Researcher: The target is a DNA-packaging protein, with this sequence: MALSEARRASLLAYCRIEEPTAEELLTLEGLYDAAVGYMEQAGVSEPEEGTPRRAQYDLCVNFMVLRDFDLREATITGTIVNDNPAFRRLLTQLKLTEPDVSNLDTSGGGEV

The starting minibinder is: SQRMMHGLVAFGKETREQFESQAGDDPELQALVDELYFLVEEMDSIPDGDPNYTEEDFDQMIDDYFVKFSRLMAKANQ

This is the structural model for those sequences.
């Protein structure tokens, strides 16, 4: 669950934070942890790095972190995650294609 | 909305080489990657605060990105 240096750099770029203060770094780290927790509650496990599924996961996390970062510092304008139907579609795709929580591996791990 | 779009541009730039490598010789994946990155380049071309674009325009581009991205990922995950 720790935020790697590479992932942090990605989040900073996504949020357009070029010279983060220590406070901003702590905030991003907390929001990242919360987004990962949200994904776990949604039934989506953290995929292996470098896979297409990890990219989907990372984009969902990025979306939530940016949204929550903006809400933390600004007047809430009513824009929320479910205000973006395509984001919800991406999240649903991850949930429905999760390799699996009853994960005996698809058909016992031989037939992929 | 433009801030979210800029995030998608940054994500797109960071992931481009990965997605192109993952597409390999698969023409369906290559076409999906091309569609996605055509949109990324279009979004990247919009200056900050461009008066010709509304919040609704940005929301539409964000939606388009997620749709194209989802199609690419669905195919790539199969």

Modeller: Every structure and binding effect discussed here is computed, not measured.

Researcher: How does the binder candidate with glutamine 22 to methionine and phenylalanine 66 to asparagine look for binding?

Modeller: Poor; predicted binding deteriorates sharply, and no reliable pose emerges. Binder Gln22 hydrogen-bonds to the target's Gly50 backbone, while Phe66 rests against target Leu59, Phe63, Ala86, Phe87 and Leu90. Small, polar asparagine probably suits that hydrophobic patch badly, though either mutation could be responsible.

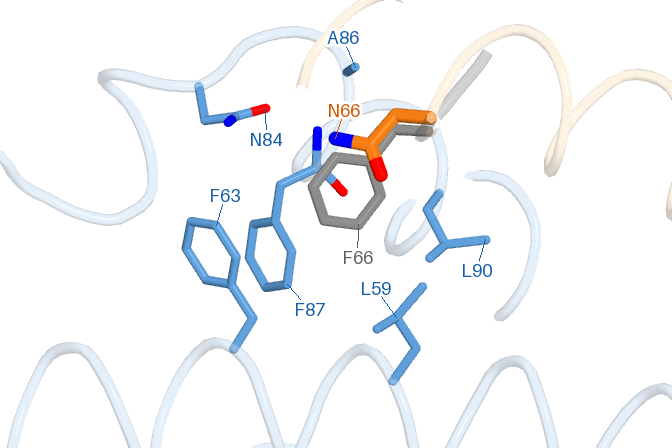
Phenylalanine 66 to asparagine, overlaid on the earlier pose near target Leu59, Phe63 and Leu90, with the old side chain gray, the new orange and target residues blue. Each close-up shows one of several predicted models, with close polar atoms joined by dashes; the discussion ignores those that don't recur across predictions.

Researcher: Does the candidate with glycine 7 to leucine and alanine 74 to glutamine bind less well than the running best?

Modeller: Yes, far less well in the prediction, which cannot place it confidently. Binder Gly7 only grazes target Tyr14, as Ala74 does target Gln93. Leucine may need room that glycine does not, but the mutations' effects cannot be separated.

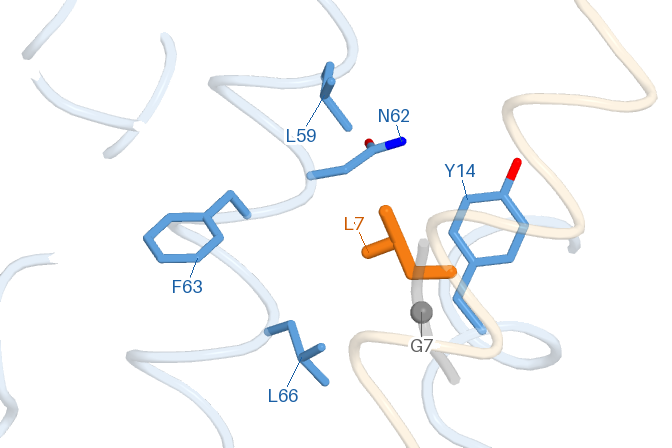
Glycine 7 to leucine, with target Tyr14, Leu59 and Leu66.

Researcher: What do glutamate 14 to threonine and phenylalanine 19 to leucine do to affinity?

Modeller: They greatly reduce predicted affinity, leaving the pose uncertain. Binder Glu14 hydrogen-bonds to target Ser10, and Phe19 lies against target Ala55. Either smaller replacement might fall short of its partner.

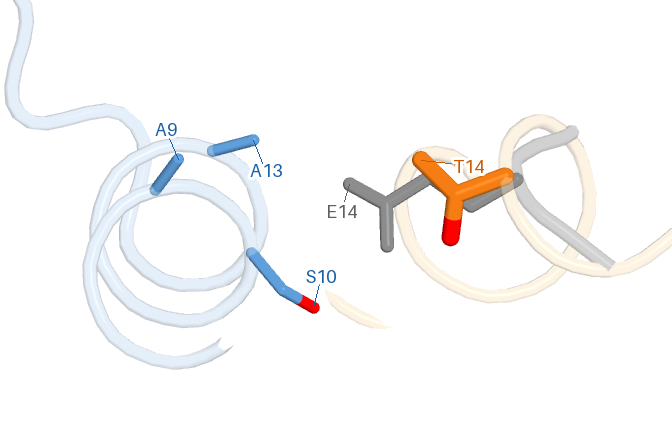
Glutamate 14 to threonine, with target Ala9, Ser10 and Ala13.

Researcher: How does tyrosine 65 to phenylalanine look?

Modeller: Unremarkable, with predicted binding about unchanged. Either ring only brushes target Leu59, so the hydroxyl seems to matter little. The starting design remains the running best.

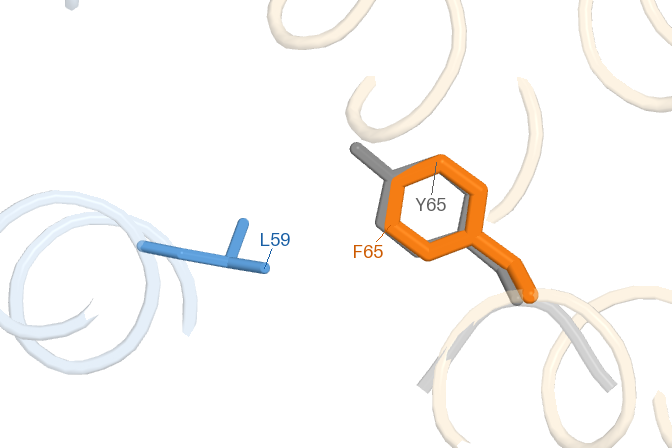
Tyrosine 65 to phenylalanine, with target Leu59.

Researcher: Does glycine 7 to glutamine, with valine 67 to phenylalanine, weaken binding?

Modeller: Yes, modelled binding is much weaker, with no dependable pose. Binder Gly7 and Val67 lightly touch target Tyr14 and Arg89, respectively. Both mutations add bulk, so crowding is plausible at either site.

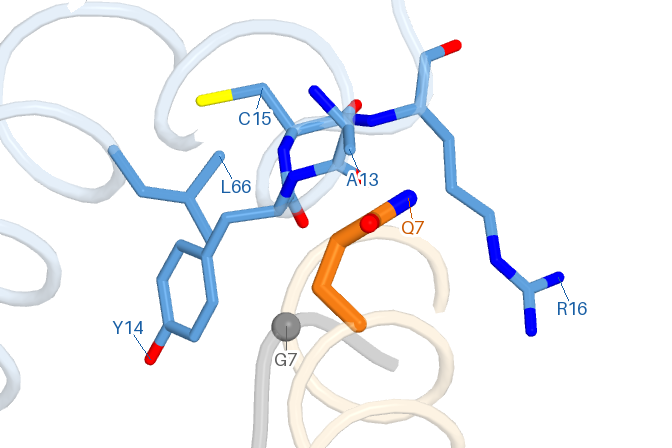
Glycine 7 to glutamine, with target Tyr14, Arg16 and Leu66.

Researcher: What happens to affinity with alanine 10 to glutamate and glutamine 22 to tryptophan?

Modeller: Predicted affinity rises, and this candidate becomes the running best. Binder Glu10 reaches target Tyr14 as well as alanine's partner, Ala13. Trp22 keeps glutamine's contacts with target Gly50 and Pro52 and adds Thr51, while binder Asn77 also meets Pro52. Broader packing may explain the gain, though neither mutation can be credited alone.

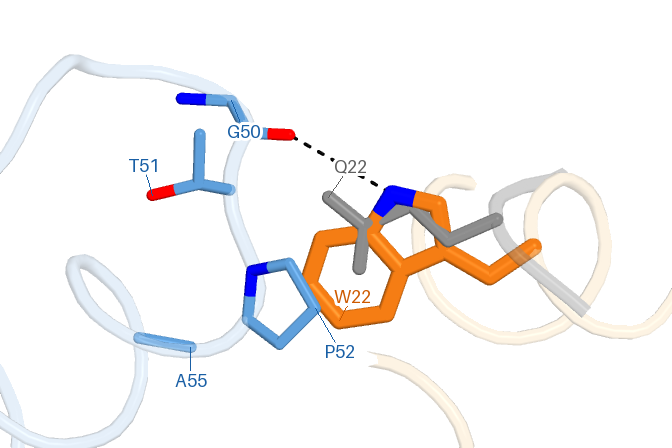
Glutamine 22 to tryptophan, with target Gly50, Thr51 and Pro52.

Researcher: Does the threonine 15 to histidine candidate bind less well than the running best?

Modeller: No, it is predicted to bind better, so His15 is kept. Neither residue touches the target consistently, suggesting an indirect effect. Binder Glu10 gains a salt bridge to target Arg16 and Phe11 reaches target Asp58, although Trp22 loses its hydrogen bond to target Gly50.

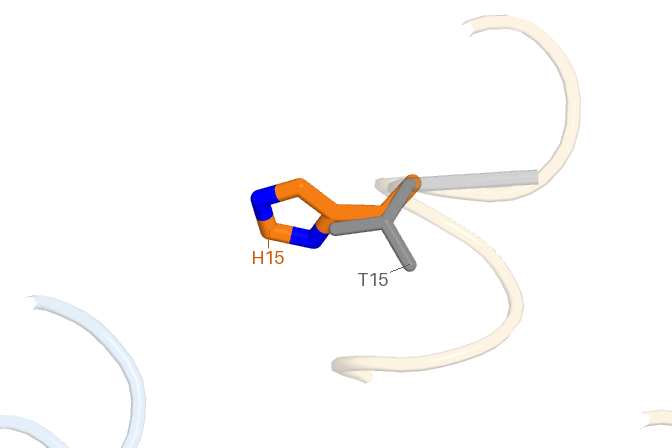
Threonine 15 to histidine, with no target residue near enough to draw.

Researcher: What does glycine 7 to phenylalanine do to affinity?

Modeller: It cuts predicted affinity sharply. Where glycine skims target Tyr14 and Leu66, the ring presses against both, plus Leu59, Asn62 and Phe63. However, binder Leu8 loses target Leu59, and Glu10 stops packing against target Ala13 and Arg16. The ring probably acts as a wedge, unsettling its helix despite the added contacts.

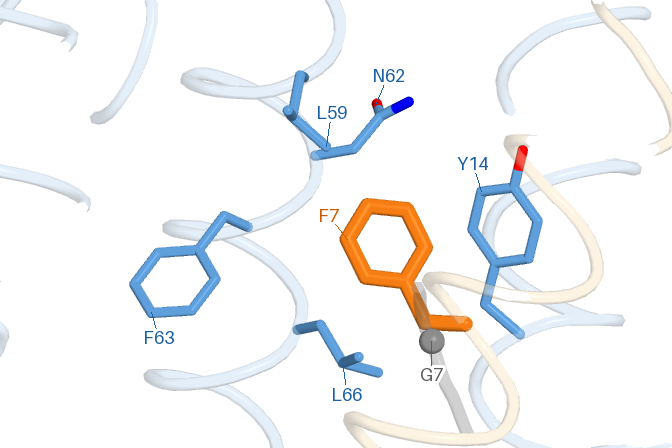
Glycine 7 to phenylalanine, with target Tyr14, Leu59, Asn62, Phe63 and Leu66.

Researcher: How do isoleucine 62 to glutamine and serine 70 to lysine look for binding?

Modeller: Promising: computed binding improves, and both join the running best. Binder position 62 gives up faint contacts with target Phe63 and Asn84, while position 70 still brushes target Gln93 but no longer Leu90. The contacts do not explain the gain.

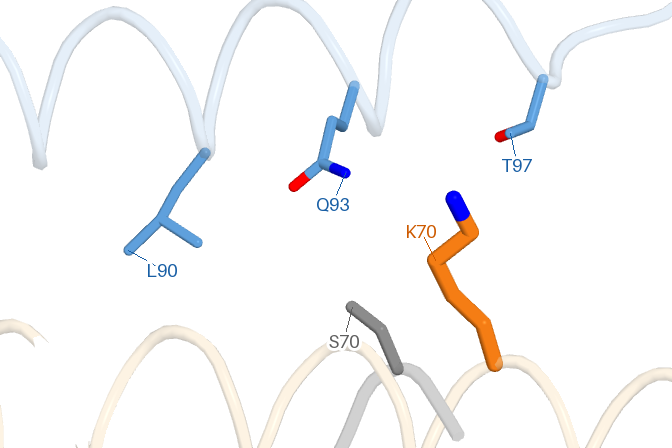
Serine 70 to lysine, with target Leu90, Gln93 and Thr97.

Researcher: Does the candidate with histidine 6 to tyrosine and tyrosine 65 to leucine bind less well?

Modeller: Yes, far less well, by prediction. Binder Tyr6 still leans on target Arg16 but lacks histidine's hydrogen bond to it. Position 65 loses its light touch on target Leu59, and binder Phe19 and Phe69 leave target Ala55. Either the missing bond or the shifted packing could matter.

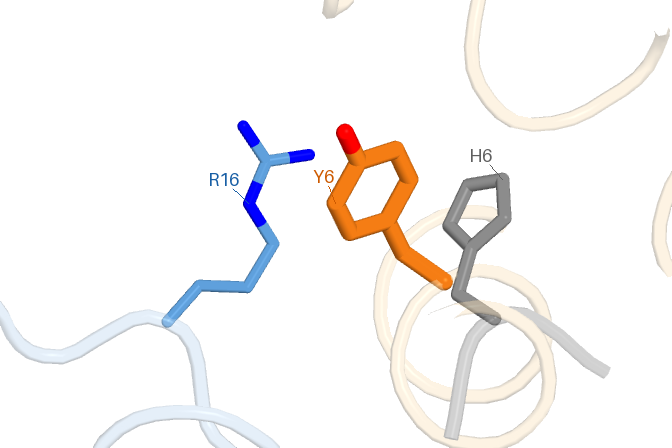
Histidine 6 to tyrosine, with target Arg16.

Researcher: What do glutamate 10 to leucine and glutamine 62 to glutamate do to affinity?

Modeller: Expected affinity falls steeply. Binder Leu10 keeps target Ala13 but loses Tyr14 and Arg16, including the salt bridge, though binder Asp48 now pairs with that arginine. Position 62 has no stable target contact either way. Lost contact at position 10 may contribute, as may the new charge at 62.

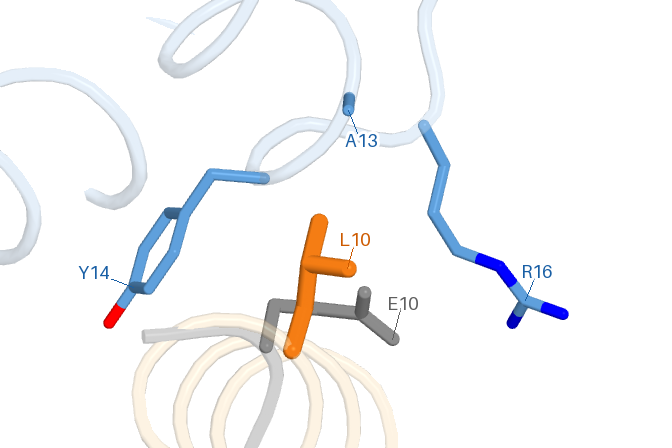
Glutamate 10 to leucine, with target Ala13, Tyr14 and Arg16.

Researcher: How do glutamate 10 to aspartate and phenylalanine 11 to tyrosine look?

Modeller: Poor; modelled binding is far worse. Binder Asp10 keeps the salt bridge but no longer packs against target Tyr14 or Arg16. Tyr11 hydrogen-bonds to the target's Ala55 backbone while losing phenylalanine's packing on Ala55 and Asp58. Polar contacts apparently fail to compensate for lost packing, whichever mutation matters more.

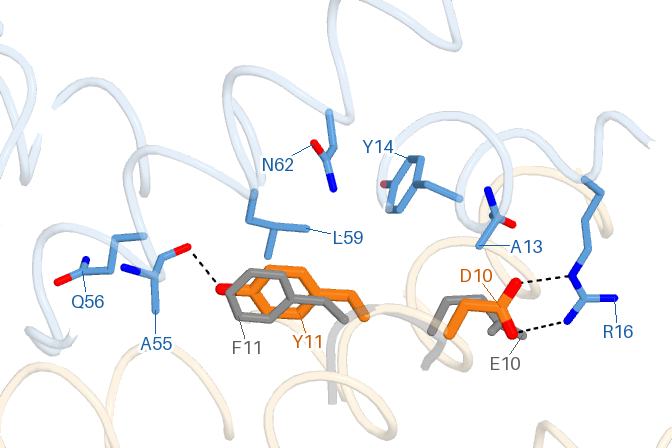
Glutamate 10 to aspartate and phenylalanine 11 to tyrosine, with target Tyr14, Arg16, Ala55 and Leu59.

Researcher: Does the tryptophan 22 to leucine candidate bind less well than the running best?

Modeller: Yes, it is predicted to bind less well. Binder Leu22 retains target Pro52 but loses Thr51, and farther away Glu10 parts from target Arg16. Tryptophan's broad ring probably covers the target's Thr51 and Pro52 better.

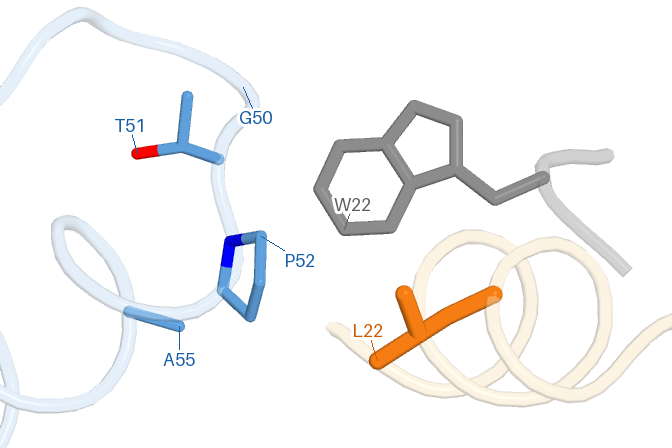
Tryptophan 22 to leucine, with target Gly50, Thr51 and Pro52.

Researcher: What does phenylalanine 11 to lysine do to affinity?

Modeller: It greatly reduces computed affinity, and no convincing pose remains. Binder Phe11 nestles among target Tyr14, Ala55, Asp58 and Leu59. Burying a charge in that largely nonpolar site is probably costly, even with an aspartate nearby.

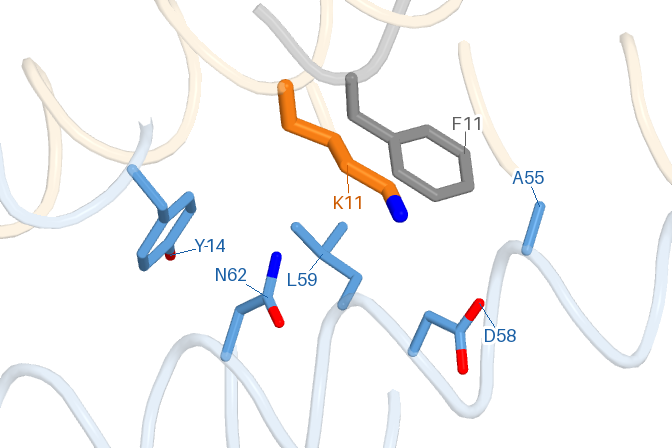
Phenylalanine 11 to lysine, with target Tyr14, Ala55, Asp58 and Leu59.

Researcher: How do glutamate 10 to tyrosine and aspartate 59 to asparagine look for binding?

Modeller: Unremarkable; predicted binding is about the same, so neither is kept. Binder Tyr10 loses target Arg16 but holds Ala13 and Tyr14, and binder position 59 makes no lasting target contact before or after. This suggests the salt bridge is dispensable when packing on Tyr14 survives.

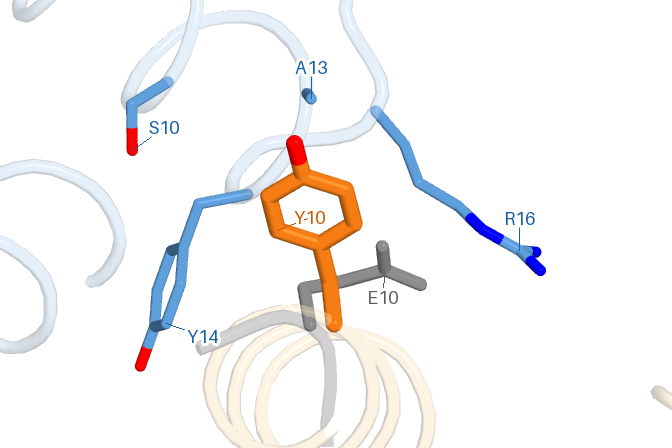
Glutamate 10 to tyrosine, with target Ala13, Tyr14 and Arg16.

Researcher: Does histidine 6 to tyrosine, with tryptophan 22 to methionine, weaken binding?

Modeller: Yes, expected binding is weaker. Binder Tyr6 again lacks the hydrogen bond to target Arg16, and Met22 keeps target Pro52 without Thr51. New hydrogen bonds from binder Gln18 to the target's Gly50 and Thr51 backbone apparently do not offset the losses.

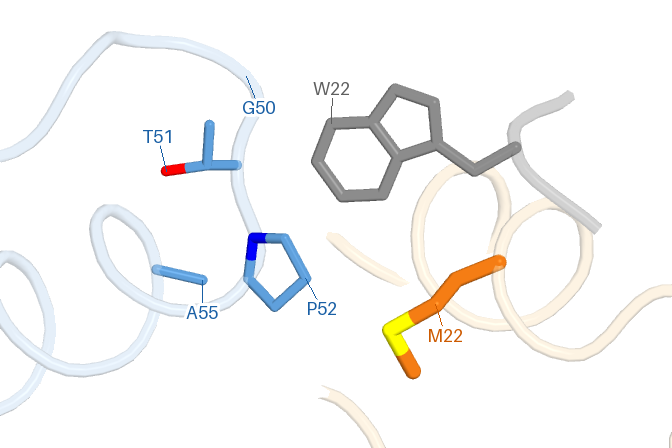
Tryptophan 22 to methionine, with target Gly50, Thr51 and Pro52.

Researcher: Which design is best overall?

Modeller: The one combining alanine 10 to glutamate, threonine 15 to histidine, glutamine 22 to tryptophan, isoleucine 62 to glutamine and serine 70 to lysine. It is predicted to bind far better than the start, with a confidently modelled interface.

Its sequence is: SQRMMHGLVEFGKEHREQFESWAGDDPELQALVDELYFLVEEMDSIPDGDPNYTEEDFDQMQDDYFVKFKRLMAKANQ

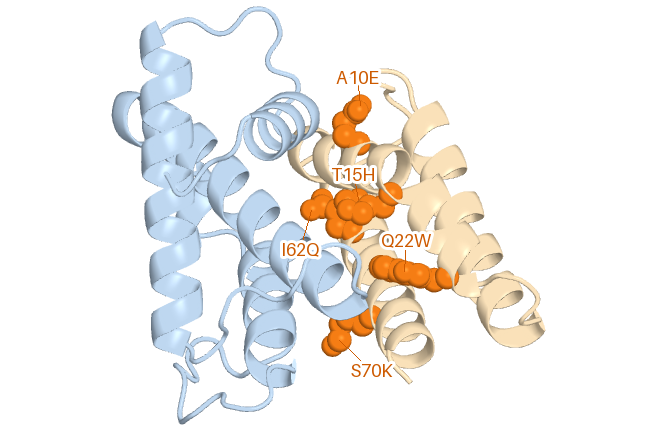
The whole final complex, with the target pale blue, the binder pale orange and the mutated side chains as orange spheres.

Researcher: What does this target want from a binder?

Modeller: On the binder's first helix, the predictions favor phenylalanine at 11 against target Tyr14 and Leu59, and tryptophan at 22 over target Thr51 and Pro52. Paired mutations suggest, less firmly, a residue at 10 that reaches target Tyr14, such as glutamate or tyrosine, and histidine at 6 to hydrogen-bond with target Arg16.

On the third helix, Phe66, Phe69 and Met73 provide hydrophobic cover for target Leu59, Leu90 and Pro52. Binder Arg3 and Asp63 form salt bridges with target Asp70 and Arg89, respectively, though no candidate isolates any of these positions. The predictions also favor His15, and Gln62 together with Lys70, despite little direct contact.

They argue against bulk in place of binder Gly7, lysine at 11 and a smaller side chain at 22, and more tentatively against a small polar residue at 66 or trading close packing for a new hydrogen bond.